Side-chain replacements in a minibinder against peroxin 11

The site on the peroxisome proliferation protein peroxin 11 posed a mixed chemical problem. Nonpolar side chains on several helices and a loop lay among lysines, arginines and glutamates, so a binder had to cover hydrophobic surface while accommodating nearby charges.

Target sequence: MVADALVYHPALAHYLRFVATTVGRDKLLRTLQYFSRFYAWYLYRTNQPQTAIAPYNAVKKQFGTTRKILRIGKFIEHLKAAALAADNKGPIDPVLRYLAIGRQLGYAGYLSLDTVTVVDVIGFRKLASVKRLQDSAYRAWFSGLACSVLAGVYTLWRLSQKQKTLDLKEGEGVVEAKKLEKERSAARIQLISDLCDLTVPVSAIGLANLDDGLVGIAGTISSLIGVWSQWRKTA

Starting binder, 83 residues: SYNDMSAEDLFNELLRLEMGSDDDIDELFDIIDILVSDDLEAAVEQYNAMIESGDSDASEEEIRAQEELFKIIFYYYFFGGGP

This is the structural model for those sequences.
């Protein structure tokens, strides 16, 4: 009776589907990685000793390396997605199509260069060019995020124009308004995630001097959005 | 369960929901989330096949529904998530 309720509980089944995905585990690790980056900064800013700070820097480093290992070869997914967007025959706005290609190619560049640097990061072999490769990886990610942010802004603008048209219809307008609000909510959430993620490569390539408090909190927020997204996808 | 369905079956269910009841909007977007996590390539090829077939029996409303669904699926797939 109790064992049967535990084994067949719907929430347990959902959790098991979630952690069975590499993406689900990756987003959990990401949340802890960026929270530790923030919390190490917080302890530093509140004058705590290095012995209190060091565990959080260790979590940040180890989870960062673990996620790099988990992402080996994932750049191929983004190359395939870029090809699908390029070969699209559907009724897609050319602006969104080109931004989709740009986003996927930027992410592919990031993840391919990230994969190359694994041997140095884990200590198997020192690469003389590792800093240059990591810098190029972050520049590729920045480019992909820029495309994504532009697409989000463009989509929110288009949905706003579509909403104006719907205000003239009753009945059918109520259903379409609910649909539009779902689309707008999704676009806003993704835009928030993208803007949070931008703090990472912007800081890493030196375009701005962002402290680890800001980057850590932003990365935590985007990671929690990723957890929620993957939780819904495994429902 | 929607997780047990093929991409073709999920797309057909999406079309049914788009053409049908007003109260199914949350379900429609739940199915979209599952479809884009499964196999968007199959969904894209199915949509392209429908366009190329030139179904003369499809109403203007059905064609418009298919196009709107494809636009939503495209956005969710190519602009969702992050590394």
């Amino acid at each position: 009776m109790v064992a049967d309720a535990l084994v067949y509980h719907p929430a347990l089944a959902h959790y098991l589907r979630f952690v069975a995905t590499t993406v689900g585990r990756d987003k959990l690790l990401r949340t802890l990685q960026y929270f530790s980056r923030f919390y190490a900064w917080y302890l530093y800013r509140t004058n705590q000793p290095q012995t209190a700070i060091a565990p959080y820097n260790a979590v940040k480093k180890q989870f960062g390396t673990t996620r790099k290992i988990l992402r080996i070869g994932k750049f191929i997914e983004h190359l395939k997605a870029a090809a699908l967007a390029a070969d699209n025959k559907g009724p897609i706005d050319p602006v969104l199509r080109y931004l989709a290609i740009g986003r996927q190619l930027g992410y592919a560049g990031y993840l391919s260069l990230d994969t190359v640097t694994v041997v140095d990061v884990i200590g198997f072999r020192k690469l003389a060019s590792v800093k240059r490769l990591q810098d190029s990886a972050y520049r590729a990610w920045f480019s992909g995020l820029a495309c994504s942010v532009l697409a989000g802004v463009y989509t929110l603008w288009r949905l706003s124009q579509k909403q104006k048209t719907l205000d003239l219809k009753e009945g059918e307008g109520v259903v379409e308004a609910k649909k539009l609000e779902k689309e707008r909510s999704a676009a806003r959430i993704q835009l928030i995630s993208d803007l949070c993620d931008l703090t990472v490569p912007v800081s890493a390539i030196g375009l701005a001097n962002l402290d680890d408090g800001l980057v850590g909190i932003a990365g935590t927020i985007s990671s929690l959005i990723g957890v929620w997204s993957q939780w819904r996808k495994t429902a | 369960s929607y997780n047990d369905m093929s991409a073709e079956d999920l797309f057909n269910e999406l079309l049914r929901l788009e053409m049908g009841s007003d109260d199914d909007i949350d379900e429609l977007f739940d199915i979209i989330d599952i479809l884009v996590s499964d196999d968007l390539e199959a969904a894209v090829e199915q949509y392209n096949a429908m366009i190329e077939s030139g179904d003369s029996d499809a109403s203007e409303e059905e064609i418009r529904a298919q196009e709107e669904l494809f636009k939503i699926i495209f956005y969710y797939y190519f602009f969702g998530g992050g590394p």

All structures and outcomes described here were computed predictions, and none was tested experimentally.

In the starting model, binder helix 4 laid aromatic residues against the nonpolar surface, while the acidic helix 2 faced target Lys178, Lys179 and Lys182. Each variant was made from the incumbent, the best design at that point, and compared with it. All replacements were in the binder.

Variant 1. Isoleucine in place of Phe78, in helix 4, decreased predicted affinity. The phenyl ring had rested against target Ala81, Leu84, Ala85, Ala100 and Gln104, whereas isoleucine reached only Ala81 and Ala100. Backbone hydrogen bonds to target Arg103 and Gln104 survived, so the loss probably came from the shorter, branched side chain covering less surface. Phe78 was retained.

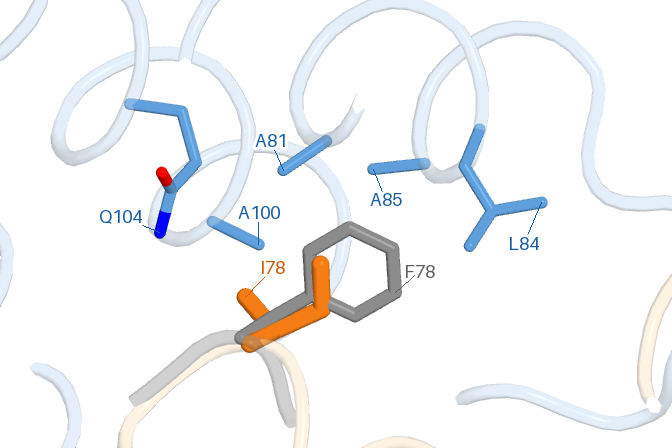
Isoleucine (orange) in place of Phe78 (gray), with target Ala81, Leu84, Ala85, Ala100 and Gln104 in blue. The close-ups each come from a single predicted structure, whose polar contacts are dashed; only those that persist from model to model count as bonds in the text.

Variant 2. Tryptophan in place of Phe74, one turn earlier, was predicted to improve binding. Phenylalanine had touched target Ile92 and Ala100; the indole kept both and added Ala85, Leu96 and Arg97. The larger ring system apparently filled this mostly nonpolar patch more completely. This variant became the incumbent.

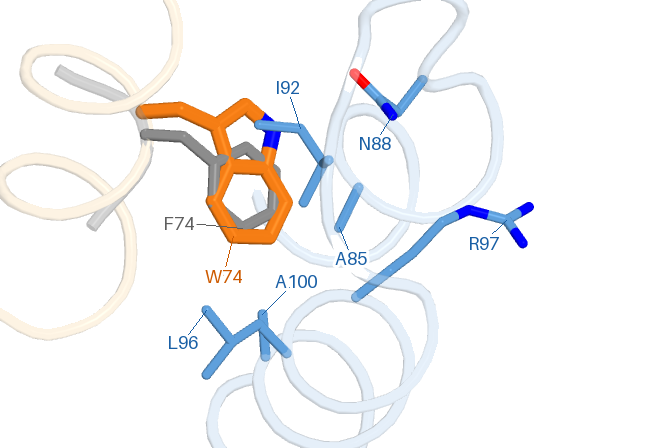
Tryptophan in place of Phe74, with target Ala85, Ile92, Leu96, Arg97 and Ala100.

Variant 3. With isoleucine in place of Asn48, serine in place of Trp74 and asparagine in place of Tyr77, predicted affinity decreased sharply. The binder could no longer be placed reliably. Asn48, in helix 3, had only grazed target Lys89, but in helix 4 Trp74 had covered its patch and Tyr77 had met target Leu84. Exchanging two rings for small polar groups was a plausible cause, though no replacement was isolated. None was kept.

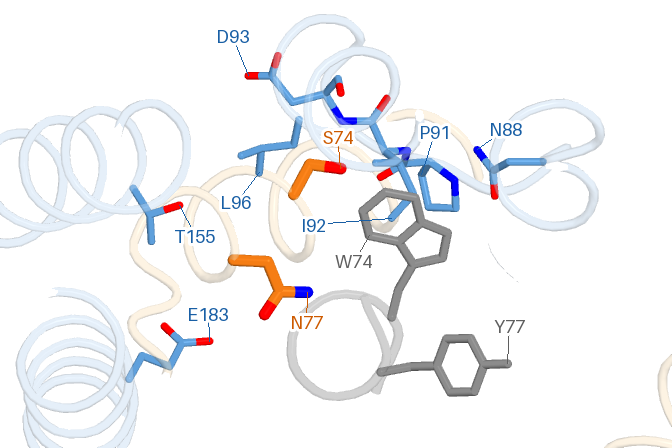
Serine in place of Trp74 and asparagine in place of Tyr77, superimposed on the earlier pose, with target Pro91, Ile92 and Leu96.

Variant 4. Valine in place of Gly20, phenylalanine in place of Ser21 and tryptophan in place of Gly82, all in loops, were predicted to impair binding. Position 20 lost its marginal contact with target Val175, and position 21 still only brushed that residue. Trp82 lay against target Lys27 and Lys74 but lacked the glycine's backbone hydrogen bond to Lys27. That loss, or reduced loop flexibility, may have outweighed the added packing. The incumbent stood.

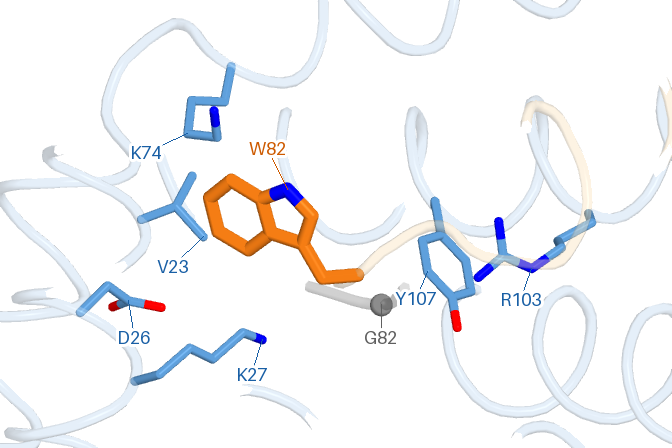
Tryptophan in place of Gly82, with target Lys27, Lys74, Arg103 and Tyr107.

Variant 5. Tyrosine in place of Phe70, in helix 4, left predicted affinity about the same. Both rings sat against the target loop at Gly90, Pro91 and Ile92, and tyrosine added a hydrogen bond to target Asn88. Such a bond may do little more than repay the cost of removing water from its partners. Phe70 stayed.

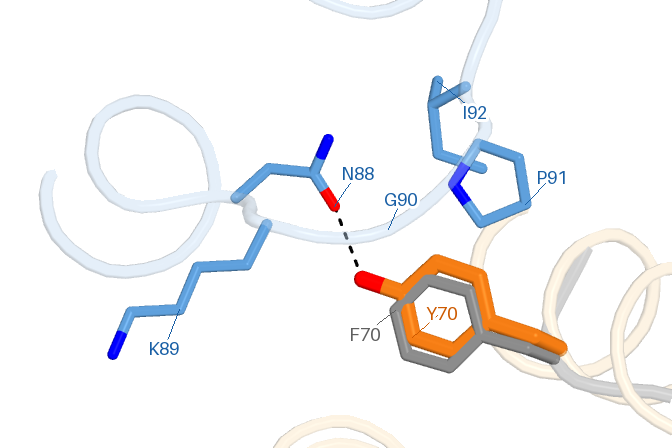
Tyrosine in place of Phe70, with target residues Asn88 to Ile92.

Variant 6. Phenylalanine in place of Lys71, leucine in place of Trp74 and glutamine in place of Phe78 greatly decreased predicted affinity. No dependable bound arrangement emerged. In helix 4, Lys71 had touched target Pro91, and the two rings had covered adjoining surfaces around target Ala85 and Ala100. Losing both rings probably undermined the hydrophobic center, although the three effects could not be separated. The variant was dropped.

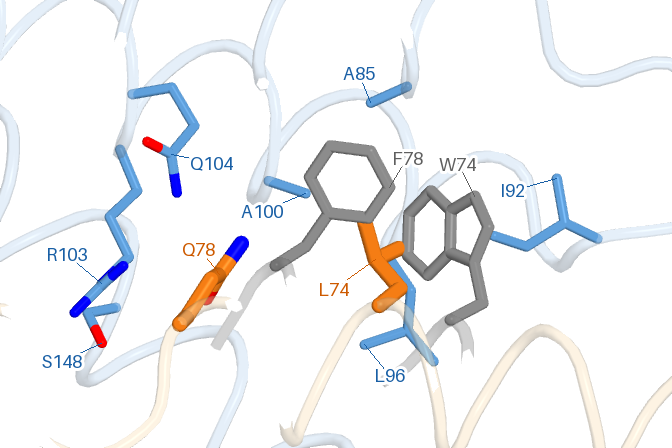
Glutamine in place of Phe78 and leucine in place of Trp74, with target Ala85, Ile92, Leu96, Ala100 and Gln104.

Variant 7. With arginine in place of Asn3, valine in place of Ile25 and glutamine in place of Lys71, predicted affinity increased. Arg3, in the N-terminal loop, hydrogen-bonded to the backbone of target Lys233, where asparagine had lacked a stable partner. In helix 2, position 25 shifted from target Val175 and Lys179 to Lys178 and Lys179. Gln71 exchanged packing against target Pro91 for a hydrogen bond to its backbone and contact with Ile92. The new bonds may have helped, but no single replacement could be credited. All three were carried forward.

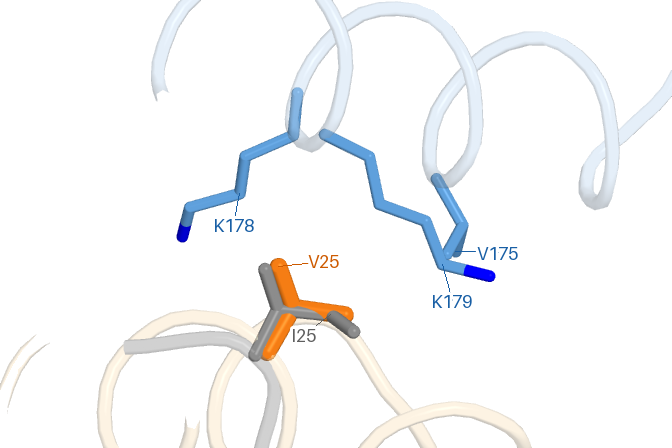
Valine in place of Ile25, with target Val175, Lys178 and Lys179.

Variant 8. Tyrosine in place of Val25, glutamate in place of Asp30 and glutamine in place of Glu41 were predicted to impair binding severely. Tyr25 left target Lys178 for Lys182 and hydrogen-bonded to target Glu183. Position 30, in helix 2, lost its salt bridge to target Arg232, and position 41, in helix 3, lost its bridge to target Lys80. Bridges from binder Glu18 and Asp26 also disappeared, suggesting that the combination broadly disrupted charge pairing. It was not adopted.

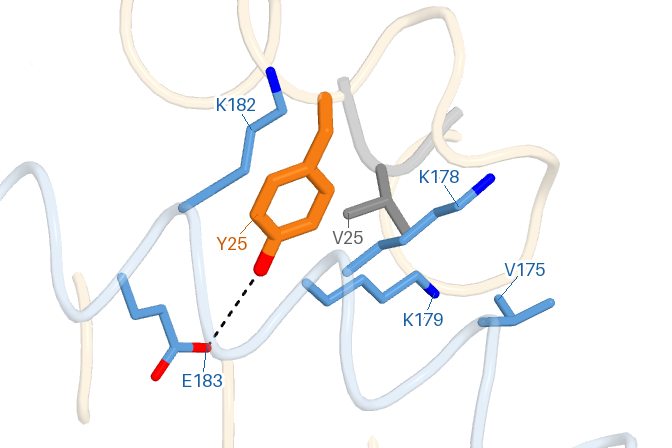
Tyrosine in place of Val25, with target Val175, Lys178, Lys179, Lys182 and Glu183.

Variant 9. Leucine in place of Phe70 caused a large decrease in predicted affinity. The ring had spanned target Gly90, Pro91 and Ile92, but leucine scarcely reached Pro91. Since tyrosine had been tolerated, this loop seemed to need a flat aromatic face as well as hydrophobicity. Phe70 was kept.

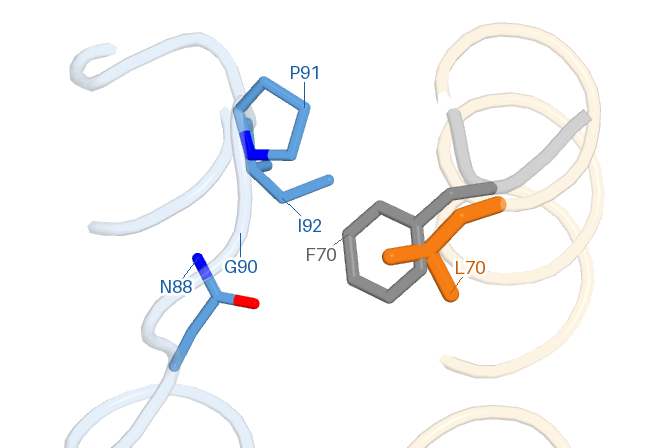
Leucine in place of Phe70, with target Asn88, Gly90, Pro91 and Ile92.

Variant 10. Phenylalanine in place of Trp74 was predicted to impair binding. The smaller ring held on to target Ile92, Arg97 and Ala100 but lost Ala85 and Leu96. This reversal of variant 2 supported the inference that the indole's extra area mattered, and Trp74 remained.

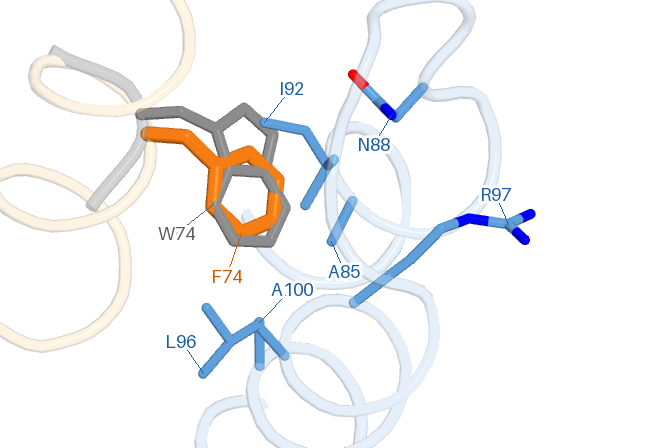
Phenylalanine in place of Trp74, with target Ala85, Ile92, Leu96, Arg97 and Ala100.

Variant 11. With alanine in place of Glu41, phenylalanine in place of Trp74 and glutamine in place of Tyr75, predicted affinity decreased steeply. The binder's position became too uncertain to assign contacts. The replacements removed the charge paired with target Lys80, shrank the ring at position 74 and took away a helix 4 ring that had met target Thr155. Phe74 alone had cost less, implicating at least one of the other two. The incumbent was unchanged.

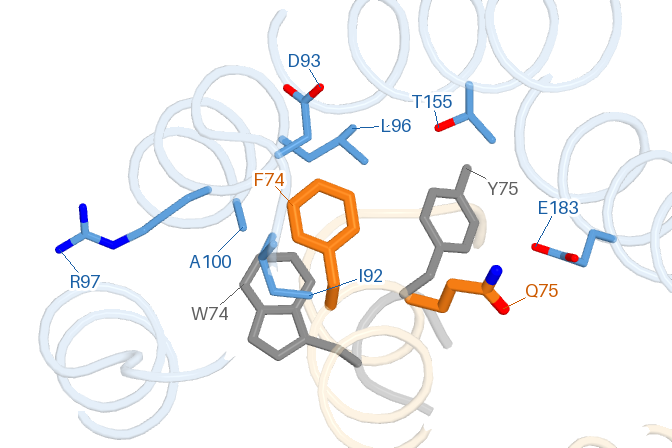
Phenylalanine in place of Trp74 and glutamine in place of Tyr75, superimposed on the earlier pose, with target Ile92, Leu96, Ala100 and Thr155.

Variant 12. Glutamate in place of Asp23, in helix 2, increased predicted affinity. Neither side chain made lasting contact with the target. Neighboring binder Asp22 gained a salt bridge to target Lys178, but binder Asp30 lost its bridge to target Arg232, so the contacts offered no clear explanation. This variant became the incumbent.

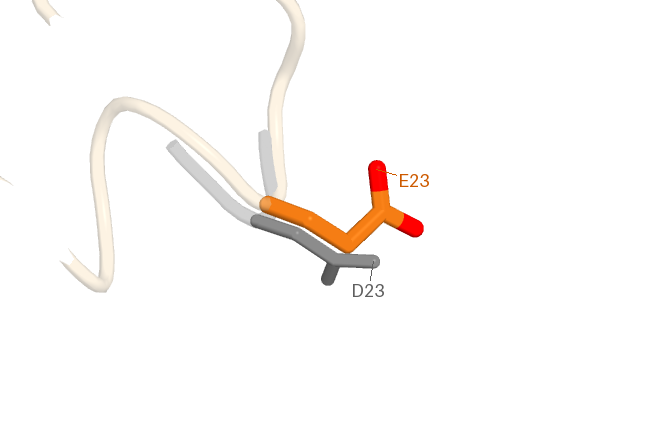
Glutamate in place of Asp23, with no target residue near enough to be drawn.

Variant 13. Glutamine in place of Tyr75 was predicted to impair binding severely. The complex could not be modelled with confidence, although the tyrosine had packed only against target Thr155. That modest contact did not account for so large an effect; the ring may also have helped to seat helix 4. The same replacement could have sufficed for the decrease in variant 11. Tyr75 was retained.

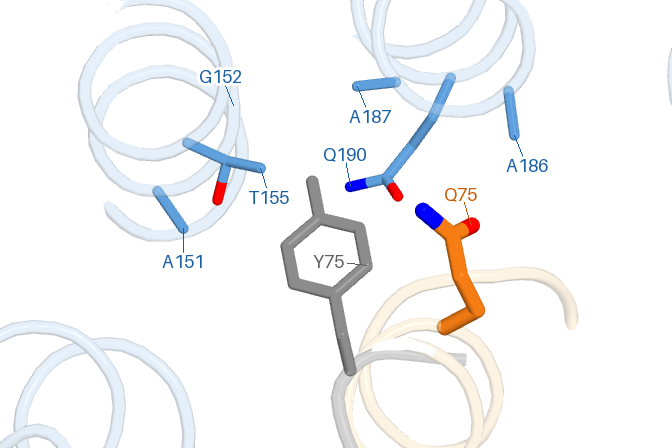
Glutamine in place of Tyr75, with target Ala151, Gly152, Thr155 and Ala187.

Variant 14. Tryptophan in place of Asp30 decreased predicted affinity. In this incumbent the aspartate only skimmed target Arg232, and tryptophan made similarly faint contact with Arg232 and Ala235. Along helix 2, binder Asp22 lost its salt bridge to target Lys178. The replacement probably gave up a charge suited to this basic surface while burying little of the indole. Asp30 stayed.

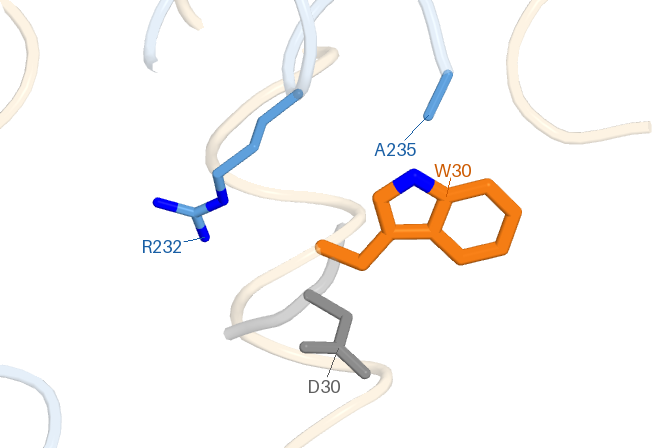
Tryptophan in place of Asp30, with target Arg232 and Ala235.

Variant 15. With aspartate in place of Glu52, in helix 3, predicted affinity was essentially unchanged. Both acids touched target Lys89, and aspartate formed a salt bridge with it, perhaps offset by the loss of the bridge between binder Asp22 and target Lys178. The replacement was not carried forward.

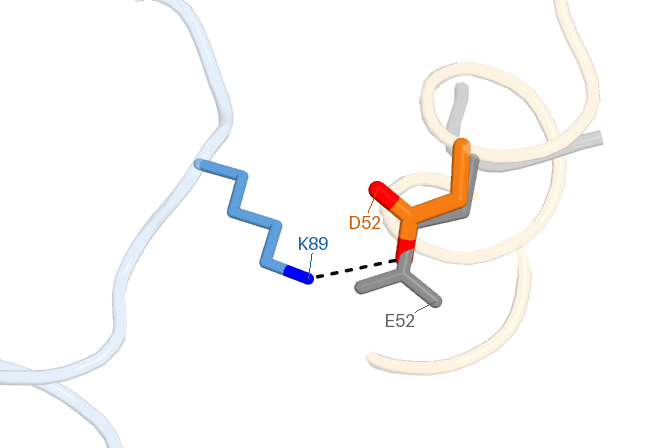
Aspartate in place of Glu52, with target Lys89.

The best design overall was variant 12, which differed from the start by Arg3, Glu23, Val25, Gln71 and Trp74. It was predicted to bind far better than the starting binder, and its interface was modelled with confidence.

Final sequence: SYRDMSAEDLFNELLRLEMGSDEDVDELFDIIDILVSDDLEAAVEQYNAMIESGDSDASEEEIRAQEELFQIIWYYYFFGGGP

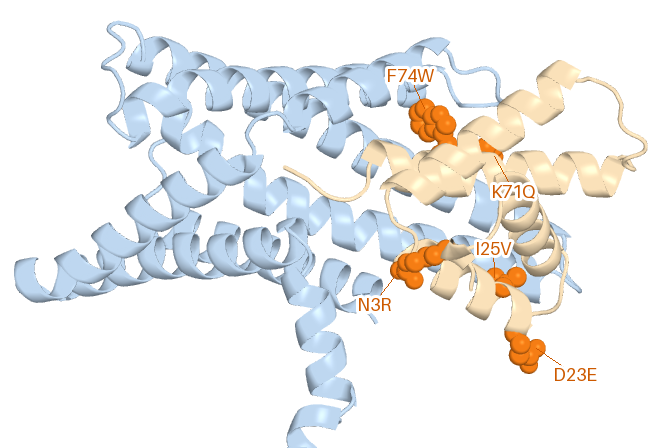
The final complex, with the target pale blue, the binder pale orange and side chains that differ from the start as orange spheres.

The predictions favored a binder anchored by aromatic residues on helix 4: phenylalanine or tyrosine at 70 against the target's Pro91 loop, tryptophan at 74 against target Ile92 and Leu96, tyrosine at 75 beside target Thr155, and phenylalanine at 78 over target Ala81, Leu84 and Ala100. Binder Phe79 and Pro83 also packed extensively but were never varied. Around this center, the favored design paired binder Glu18, Asp22, Asp26, Asp33 and Glu41 with target lysines and Arg232. Arg3, Val25 and Gln71 were favored as a set, and Glu23 without an evident contact. The predictions argued against smaller or nonaromatic side chains at the anchors, and against variants that put bulky rings at peripheral positions while giving up acidic residues or loop glycines.